A tyrosine on a loop of the target, a DUF3293 domain-containing protein from Alcaligenaceae, lies against the strands of a 65-residue minibinder. Every structure and binding effect described here is predicted by computer, not measured.

Target: MANVIKQSVLQAYRQAEYTIYSTPPCVLKIGQASTCLLQIYTQYGVDCAAFMTAFNPLGRQFSLAENAGFQERLLDQLQRCGKSVLHAGGIDPDHVWPVEDSVLVPGLGLGQASELGREYDQNAIVWCGPDAVPQLVLLR

Starting binder: SKLRRILYKKLPKIKRFLKKKKGKKSVYYLDNITIVFVGADSYRIYLEGERISEEDLEELRRAAR

Computed backbone of the complex, before any changes:
Amino acid sequence: MANVIKQSVLQAYRQAEYTIYSTPPCVLKIGQASTCLLQIYTQYGVDCAAFMTAFNPLGRQFSLAENAGFQERLLDQLQRCGKSVLHAGGIDPDHVWPVEDSVLVPGLGLGQASELGREYDQNAIVWCGPDAVPQLVLLR
Amino acid sequence: SKLRRILYKKLPKIKRFLKKKKGKKSVYYLDNITIVFVGADSYRIYLEGERISEEDLEELRRAAR
């Protein structure tokens, strides 16, 4: 038994609205092809993207100030690697759990995104390949 | 900057929304503005996907009275 992620947490991940704060907003859903994401691919000249956060490493609750610090480090690291980052958030459609500040990273490959997610101790990331169908990728 | 000029014109609408807000949603969309609530009285504002700094927002709020 190496799986430490609770089923309720996995269900919350699958139900979340992974929202890019564009105009209009681009809302990603696990398993559903996204036309607005395809438009982002075209805009950035890419065929993949990662939806990521540095909030609550190890699935542990941290203060808003601590999480902001983690997220700032992630953004800084991505920008130093020459990646564009789009502001985003993981949103509970039922508004029970708080928004997790996130980024969409156009052009970040699955391997790169997974490695980065593990570096920030995340349970999972969302990765979108050329078909623009968001995938929940478990890292633990 | 263009972003600050647009924000200044939108500030009265943002202020009215924040004053009258009674909903439970974590995110609200007003035209090209996204307002994200991250706590009871804490929020972030994005204009055209660009995050408005708290400093810039506070400065523009003061100027707009």
């Amino acid at each position: 038994m190496a799986n430490v992620i609770k089923q309720s947490v996995l269900q919350a991940y699958r139900q979340a609205e992974y929202t890019i704060y564009s105009t209009p907003p681009c809302v990603l859903k696990i398993g559903q092809a996204s036309t607005c994401l395809l438009q982002i691919y075209t805009q950035y000249g890419v065929d993949c993207a990662a939806f990521m956060t540095a909030f609550n490493p190890l699935g542990r609750q941290f203060s808003l100030a601590e999480n902001a610090g983690f997220q700032e480090r992630l953004l800084d690291q991505l920008q130093r690697c020459g990646k564009s980052v789009l502001h985003a958030g993981g949103i509970d459609p039922d508004h029970v759990w708080p928004v997790e500040d996130s980024v969409l990273v156009p052009g970040l490959g699955l391997g790169q995104a997974s490695e980065l997610g593990r570096e920030y101790d995340q349970n999972a990331i969302v990765w979108c390949g050329p078909d623009a169908v968001p995938q929940l990728v478990l890292l633990r | 900057s263009k972003l600050r000029r647009i924000l200044y014109k939108k500030l009265p609408k943002i202020k009215r929304f924040l004053k009258k807000k009674k909903g439970k949603k974590s995110v609200y969309y007003l035209d090209n503005i996204t307002i994200v609530f991250v706590g009871a009285d804490s929020y972030r504002i994005y204009l055209e996907g660009e995050r408005i700094s708290e400093e810039d927002l506070e400065e523009l709020r003061r100027a707009a009275r």

This tyrosine, Tyr21, meets the binder's Thr34, Val36, Tyr46 and Gly49. Nearby, the target's Asp101 forms a salt bridge with binder Arg44. Each candidate is made from, and compared with, the best design so far, and its replacements carry forward only where stated.

Problem 1. What is the expected affinity change for the candidate with V27L and F37I?

Solution. None to speak of. On the binder's first strand, Leu27 keeps valine's contact with target Ile91 and also reaches Tyr21. On the second, position 37 still only grazes target Val99, while Val38 loses target Leu64. The gains and losses may cancel.

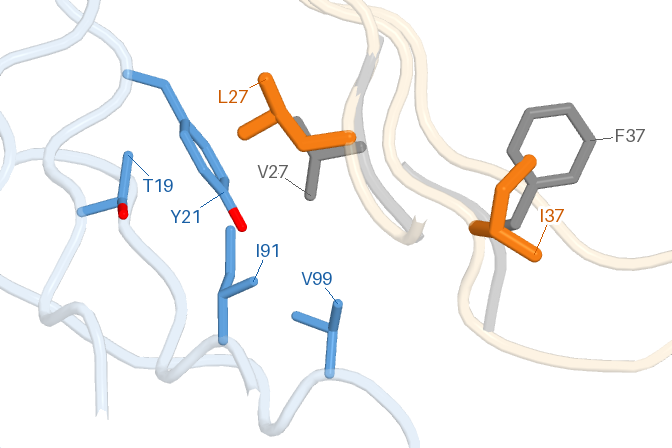
V27L and F37I near Tyr21, Ile91 and Val99, with old side chains gray, new ones orange and target residues blue. Here and below, any dashes link polar atoms that lie close in one sampled model; the description keeps to bonds found in a majority of the models.

Problem 2. Consider Y29H with V38Y. Does the pair raise, lower or preserve predicted binding?

Solution. It raises it greatly, and both replacements carry forward. His29 rests against target Pro25, as tyrosine did. Tyr38 keeps valine's contact with target Leu64 and extends to Asp101, forming a hydrogen bond. A ring tipped with a hydroxyl plausibly suits this partly oily, partly acidic patch, though neither replacement is tested alone.

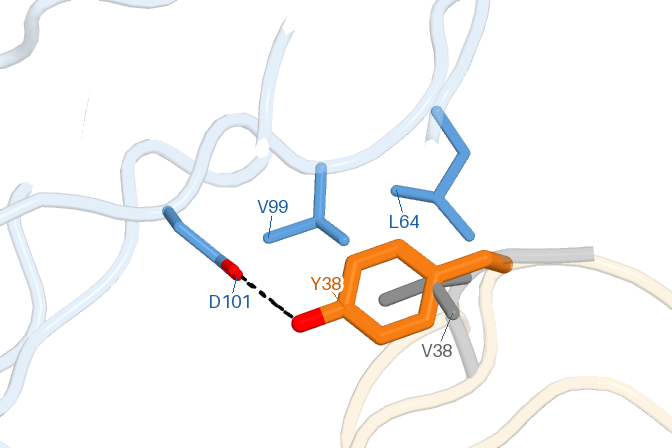
V38Y beside target Leu64, Val99 and Asp101.

Problem 3. K24L with Y38L: good idea or bad idea for binding?

Solution. Bad idea; predicted binding drops sharply. Leu38 still meets target Leu64 but gives up both the contact and the hydrogen bond with Asp101. Binder loop position 24 only skims target His95 either way, so the missing tyrosine is the likelier cause.

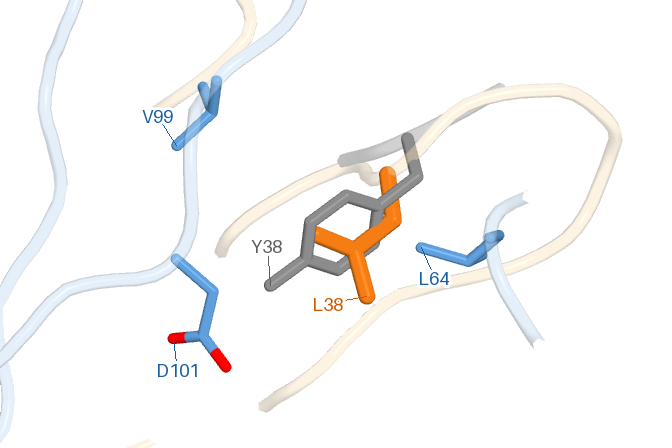
Y38L beside target Leu64, Val99 and Asp101.

Problem 4. Statement: V27Y with D31T would impair recognition of the target. True?

Solution. True, recognition is predicted to suffer. Tyr27 retains target Ile91 and adds Thr19, while binder loop position 31 stays at the fringe of target Thr23. The binder gains contacts, so they do not explain the decline.

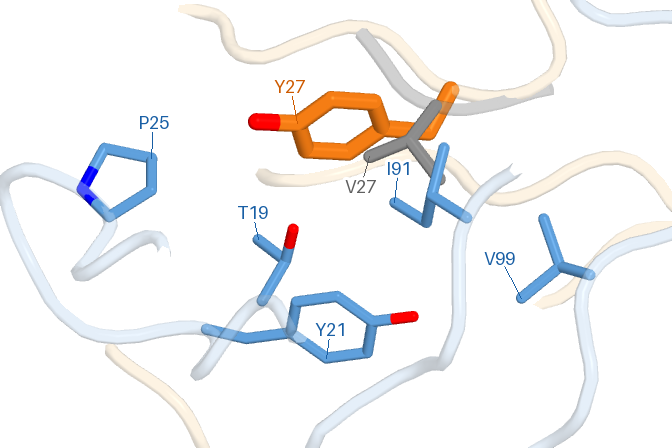
V27Y among target Thr19, Tyr21 and Ile91.

Problem 5. What is the expected affinity change with D31K and Y38V?

Solution. A decrease. Restoring valine keeps target Leu64 but forfeits Asp101, and binder Arg51 loses a salt bridge to target Glu72 that arrived with the second candidate. Lys31, like aspartate, hardly reaches target Thr23. This again suggests that Tyr38 matters.

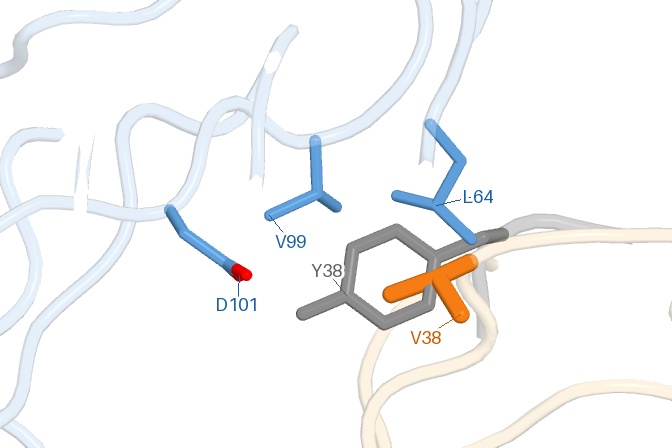
Y38V beside target Leu64, Val99 and Asp101.

Problem 6. Consider N32H, Y46L and E48R. Do they raise, lower or preserve binding?

Solution. They lower it, by prediction. His32 settles closer against target Thr23, while Arg48 loses glutamate's faint touch on target Tyr21. On the third strand, Leu46 still meets target Tyr21 and His87. An aromatic side chain may fit those rings better, but three simultaneous replacements leave the cause open.

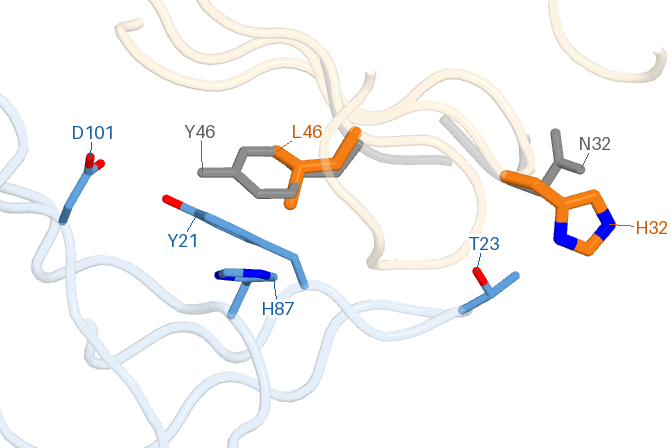
Y46L and N32H near target Tyr21, Thr23 and His87.

Problem 7. Y28A, F37Q and E48D: good idea or bad idea?

Solution. Bad idea; computed binding falls steeply. Asp48 gains a hydrogen bond to target Thr23, but binder Arg51 loses target Glu72. Binder Tyr28 and Phe37 have little or no target contact to lose, so removing their rings may instead weaken the fold that supports the binding strands.

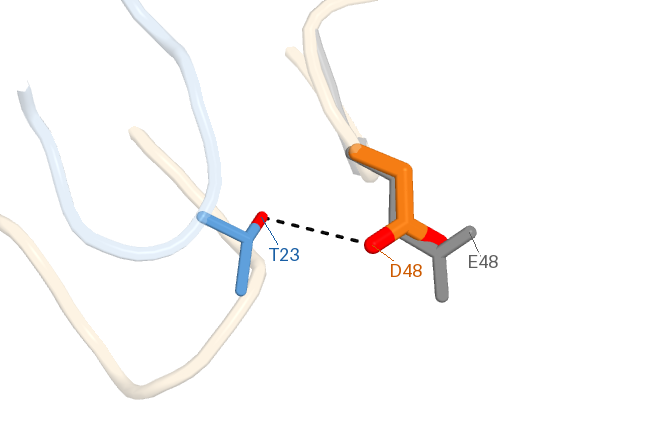
E48D beside target Thr23.

Problem 8. Statement: V27Y, V36K and I52V would impair recognition. True?

Solution. True, and severely, in the prediction. The binder cannot be placed reliably, so its new contacts are unknown. Val36 ordinarily nestles against target Tyr21 and Val99, where burying a charged lysine would probably be costly. Tyr27, replacing a partner of target Ile91, may contribute, as may the change at position 52, outside the interface.

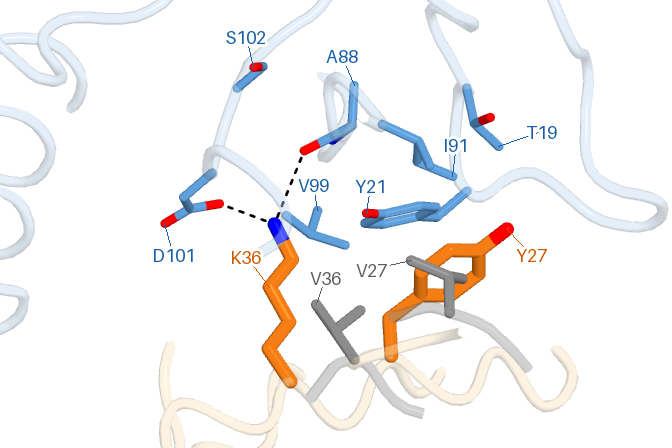
V27Y and V36K near target Tyr21, Ile91 and Val99.

Problem 9. What affinity change is expected from K25E, D31L and R51L?

Solution. A decrease. In a binder loop, Arg51 pairs with target Glu72 and leans on His87; uncharged leucine loses the salt bridge and most of the histidine contact. Glu25 keeps lysine's contact with target His95, and position 31 remains peripheral, making Leu51 the main suspect.

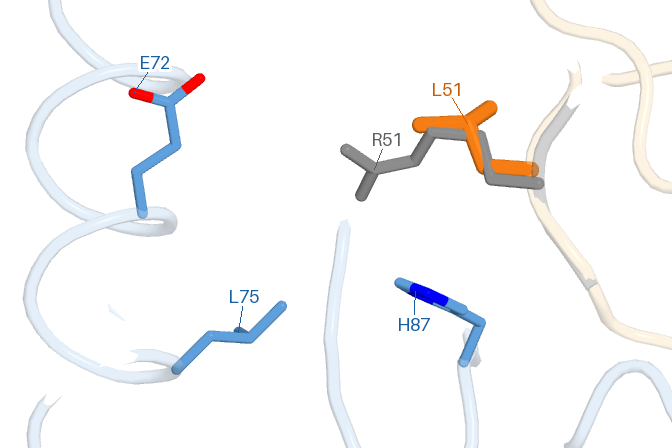
R51L near target Glu72, Leu75 and His87.

Problem 10. Consider V27N, D31H and R51V. Is binding raised, lowered or preserved?

Solution. Predicted binding is greatly lowered, and no dependable bound arrangement emerges. Asparagine puts a polar group where valine met target Ile91, and Val51 removes the charge that paired with target Glu72. Either could hurt, and a role for His31 cannot be excluded.

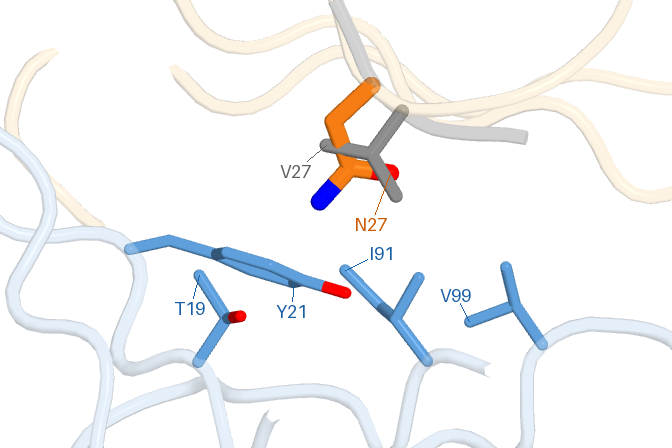
V27N near target Tyr21, Ile91 and Val99.

Problem 11. K25E with R51K: good idea or bad idea for binding?

Solution. Neither, really; modelled binding holds steady. Glu25 stays against target His95, and Lys51 keeps target His87 without the Glu72 salt bridge. That bridge therefore seems dispensable. Comparison with the ninth candidate suggests that a long, positive side chain suits position 51, although that candidate also carried D31L.

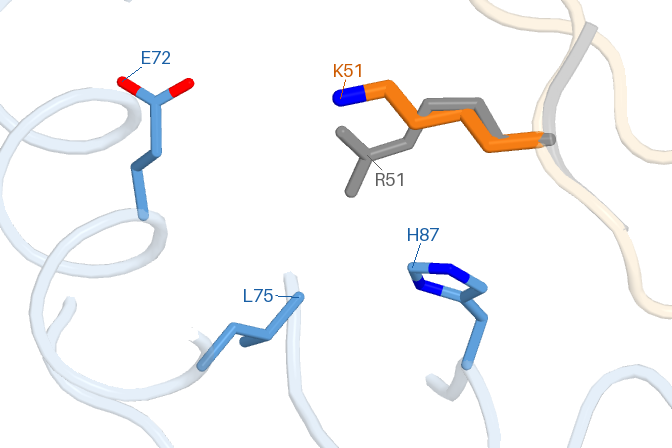
R51K near target Glu72, Leu75 and His87.

Problem 12. Statement: E48S with G49F would impair recognition. True?

Solution. True; predicted recognition is badly impaired, with no trustworthy placement of the binder. Glu48 only brushes the target, but Gly49 makes a backbone-to-backbone hydrogen bond with target Tyr21. Glycine allows backbone angles that other residues resist, so phenylalanine may distort this loop or crowd the target.

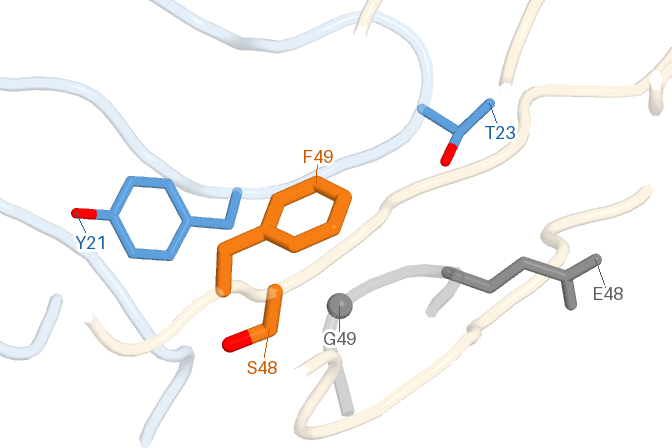
G49F and E48S overlaid near target Tyr21 and Thr23.

Problem 13. What is the expected affinity change with L3V, K25S and E48D?

Solution. An increase, and all three carry forward. Where Lys25 simply lay against target His95, Ser25 makes a backbone hydrogen bond to it, touches Pro98 and hydrogen-bonds to the backbone of Val99. Binder Val27 also gains target Val99, and Arg51 pairs with target Asp101. A small polar residue plausibly lets the loop sit closer. Helical Val3 has no lasting target contact and Asp48 stays marginal, but their effects are not separated from serine's.

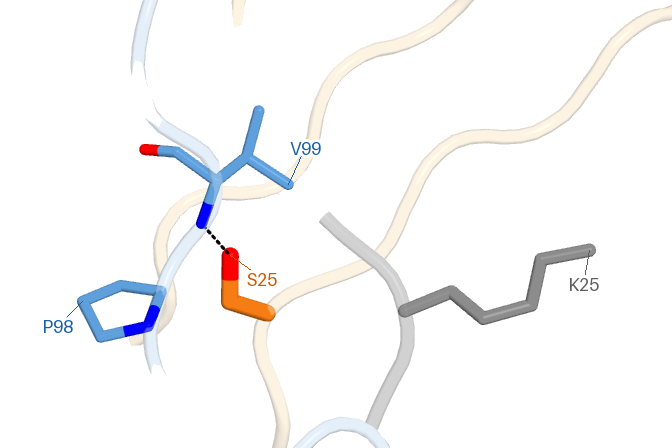
K25S overlaid near target Pro98 and Val99.

Problem 14. Consider Y46W, D48M and E50S. Do they raise, lower or preserve binding?

Solution. They lower computed binding considerably. Trp46 keeps target Tyr21 and His87 and reaches Asp101, which loses its salt bridge to binder Arg51. The larger ring may displace that arginine, although removing two acidic residues from the binder's loop could also matter.

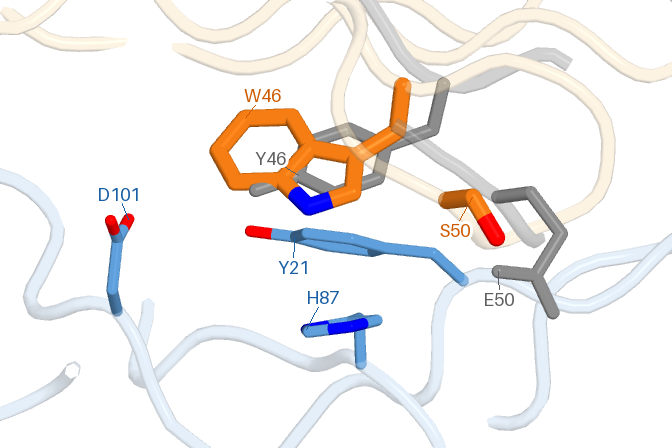
Y46W and E50S near target Tyr21, His87 and Asp101.

Problem 15. Y38R with R51N: good idea or bad idea?

Solution. Bad idea; expected affinity falls a long way. Arg38 keeps target Leu64 and trades tyrosine's hydrogen bond for a salt bridge with Asp101. Meanwhile, Asn51 gives up arginine's bridge to that aspartate, and binder Val27 loses target Val99. Moving the positive charge apparently cannot substitute for the tyrosine and arginine together.

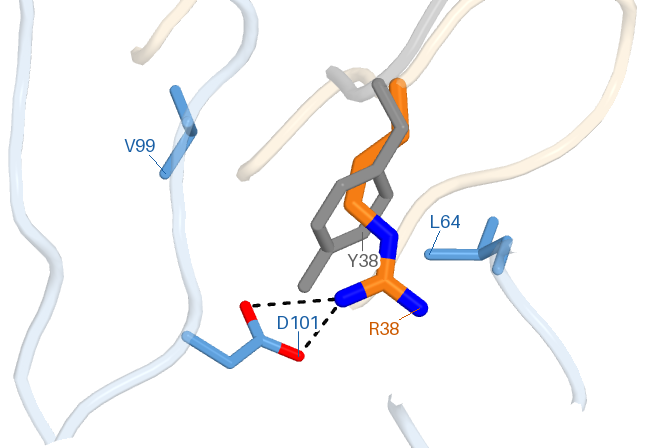
Y38R beside target Leu64, Val99 and Asp101.

Problem 16. Statement: S26V with F37Q would impair recognition. True?

Solution. True, as modelled. Both strand positions lose their faint target contacts. Binder Ser25 also loses its backbone hydrogen bond to target His95, and Arg51 its bridge to target Asp101, suggesting that peripheral residues help position the ones that bind.

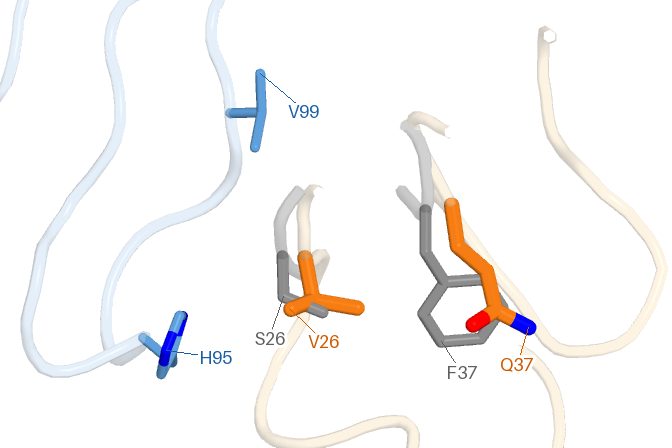
S26V and F37Q near target His95 and Val99.

Problem 17. What affinity change is expected from D31M and Y46I?

Solution. A decrease. Met31 remains at the edge of target Thr23, and Ile46 still meets target Tyr21 and His87, while binder Lys24 slips off target His95. As with leucine, an aliphatic side chain at 46 may match the target's rings less well, though this replacement is not isolated either.

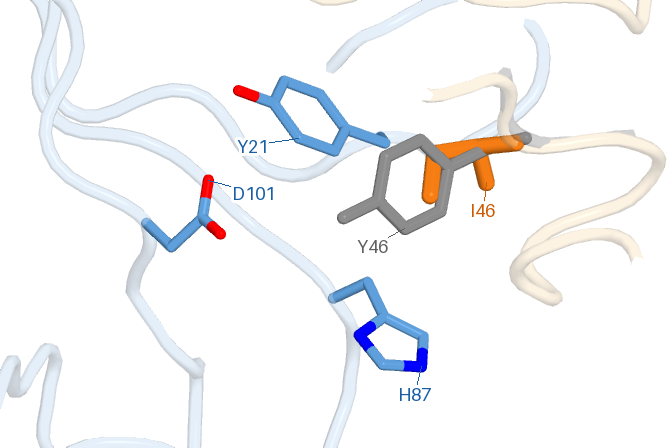
Y46I near target Tyr21, His87 and Asp101.

Problem 18. Consider H29L, R44Y and E50Y. Is binding raised, lowered or preserved?

Solution. It is predicted to be much lower. Leu29 keeps target Pro25, but neither new tyrosine holds a target contact. Target Asp101 loses both its salt bridge with binder Arg44 and its hydrogen bond with Tyr38, and that disrupted polar network is the likeliest explanation.

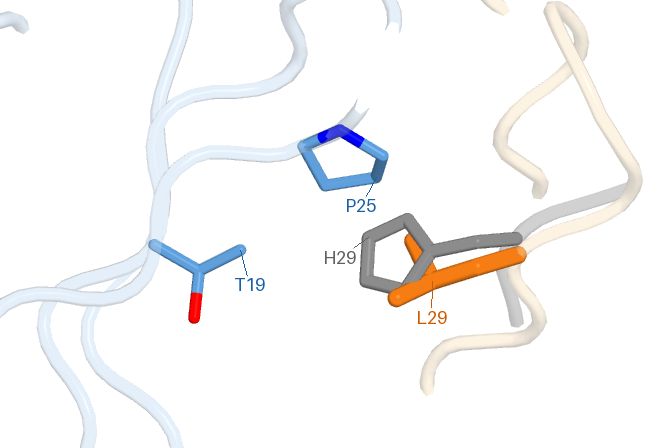
H29L near target Thr19 and Pro25.

The best design overall is the thirteenth candidate, which carries L3V, K25S, Y29H, V38Y and E48D and is predicted to bind far better than the starting binder.

Final binder: SKVRRILYKKLPKIKRFLKKKKGKSSVYHLDNITIVFYGADSYRIYLDGERISEEDLEELRRAAR

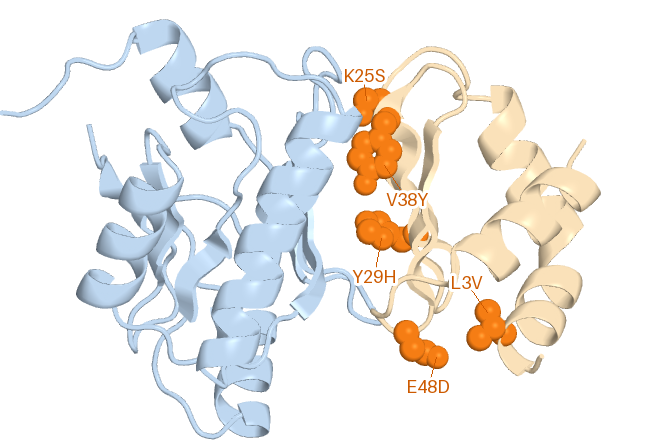
The final complex, with the target pale blue, the binder pale orange and side chains that differ from the start as orange spheres.

The predictions favor a binder that surrounds target Asp101 with partners: arginines at 44 and 51, and a tyrosine at 38 that also covers target Leu64. Lysine is tolerated at 51 in an earlier design. Around target Tyr21, they favor the binder's existing Thr34, Val36, Tyr46 and Gly49. Compact, hydrophobic Val27 suits target Ile91 and Val99, and small, polar Ser25 suits the target loop from His95 to Val99.

Since the replacements come in groups, the cautions are inferences. The predictions argue against charge at binder position 36, bulk at 49, asparagine or tyrosine at 27, neutral residues at 44 or 51, and exchanging the tyrosines at 38 and 46. They also discourage stripping hydrophobic side chains from 28 and 37, even though these scarcely meet the target.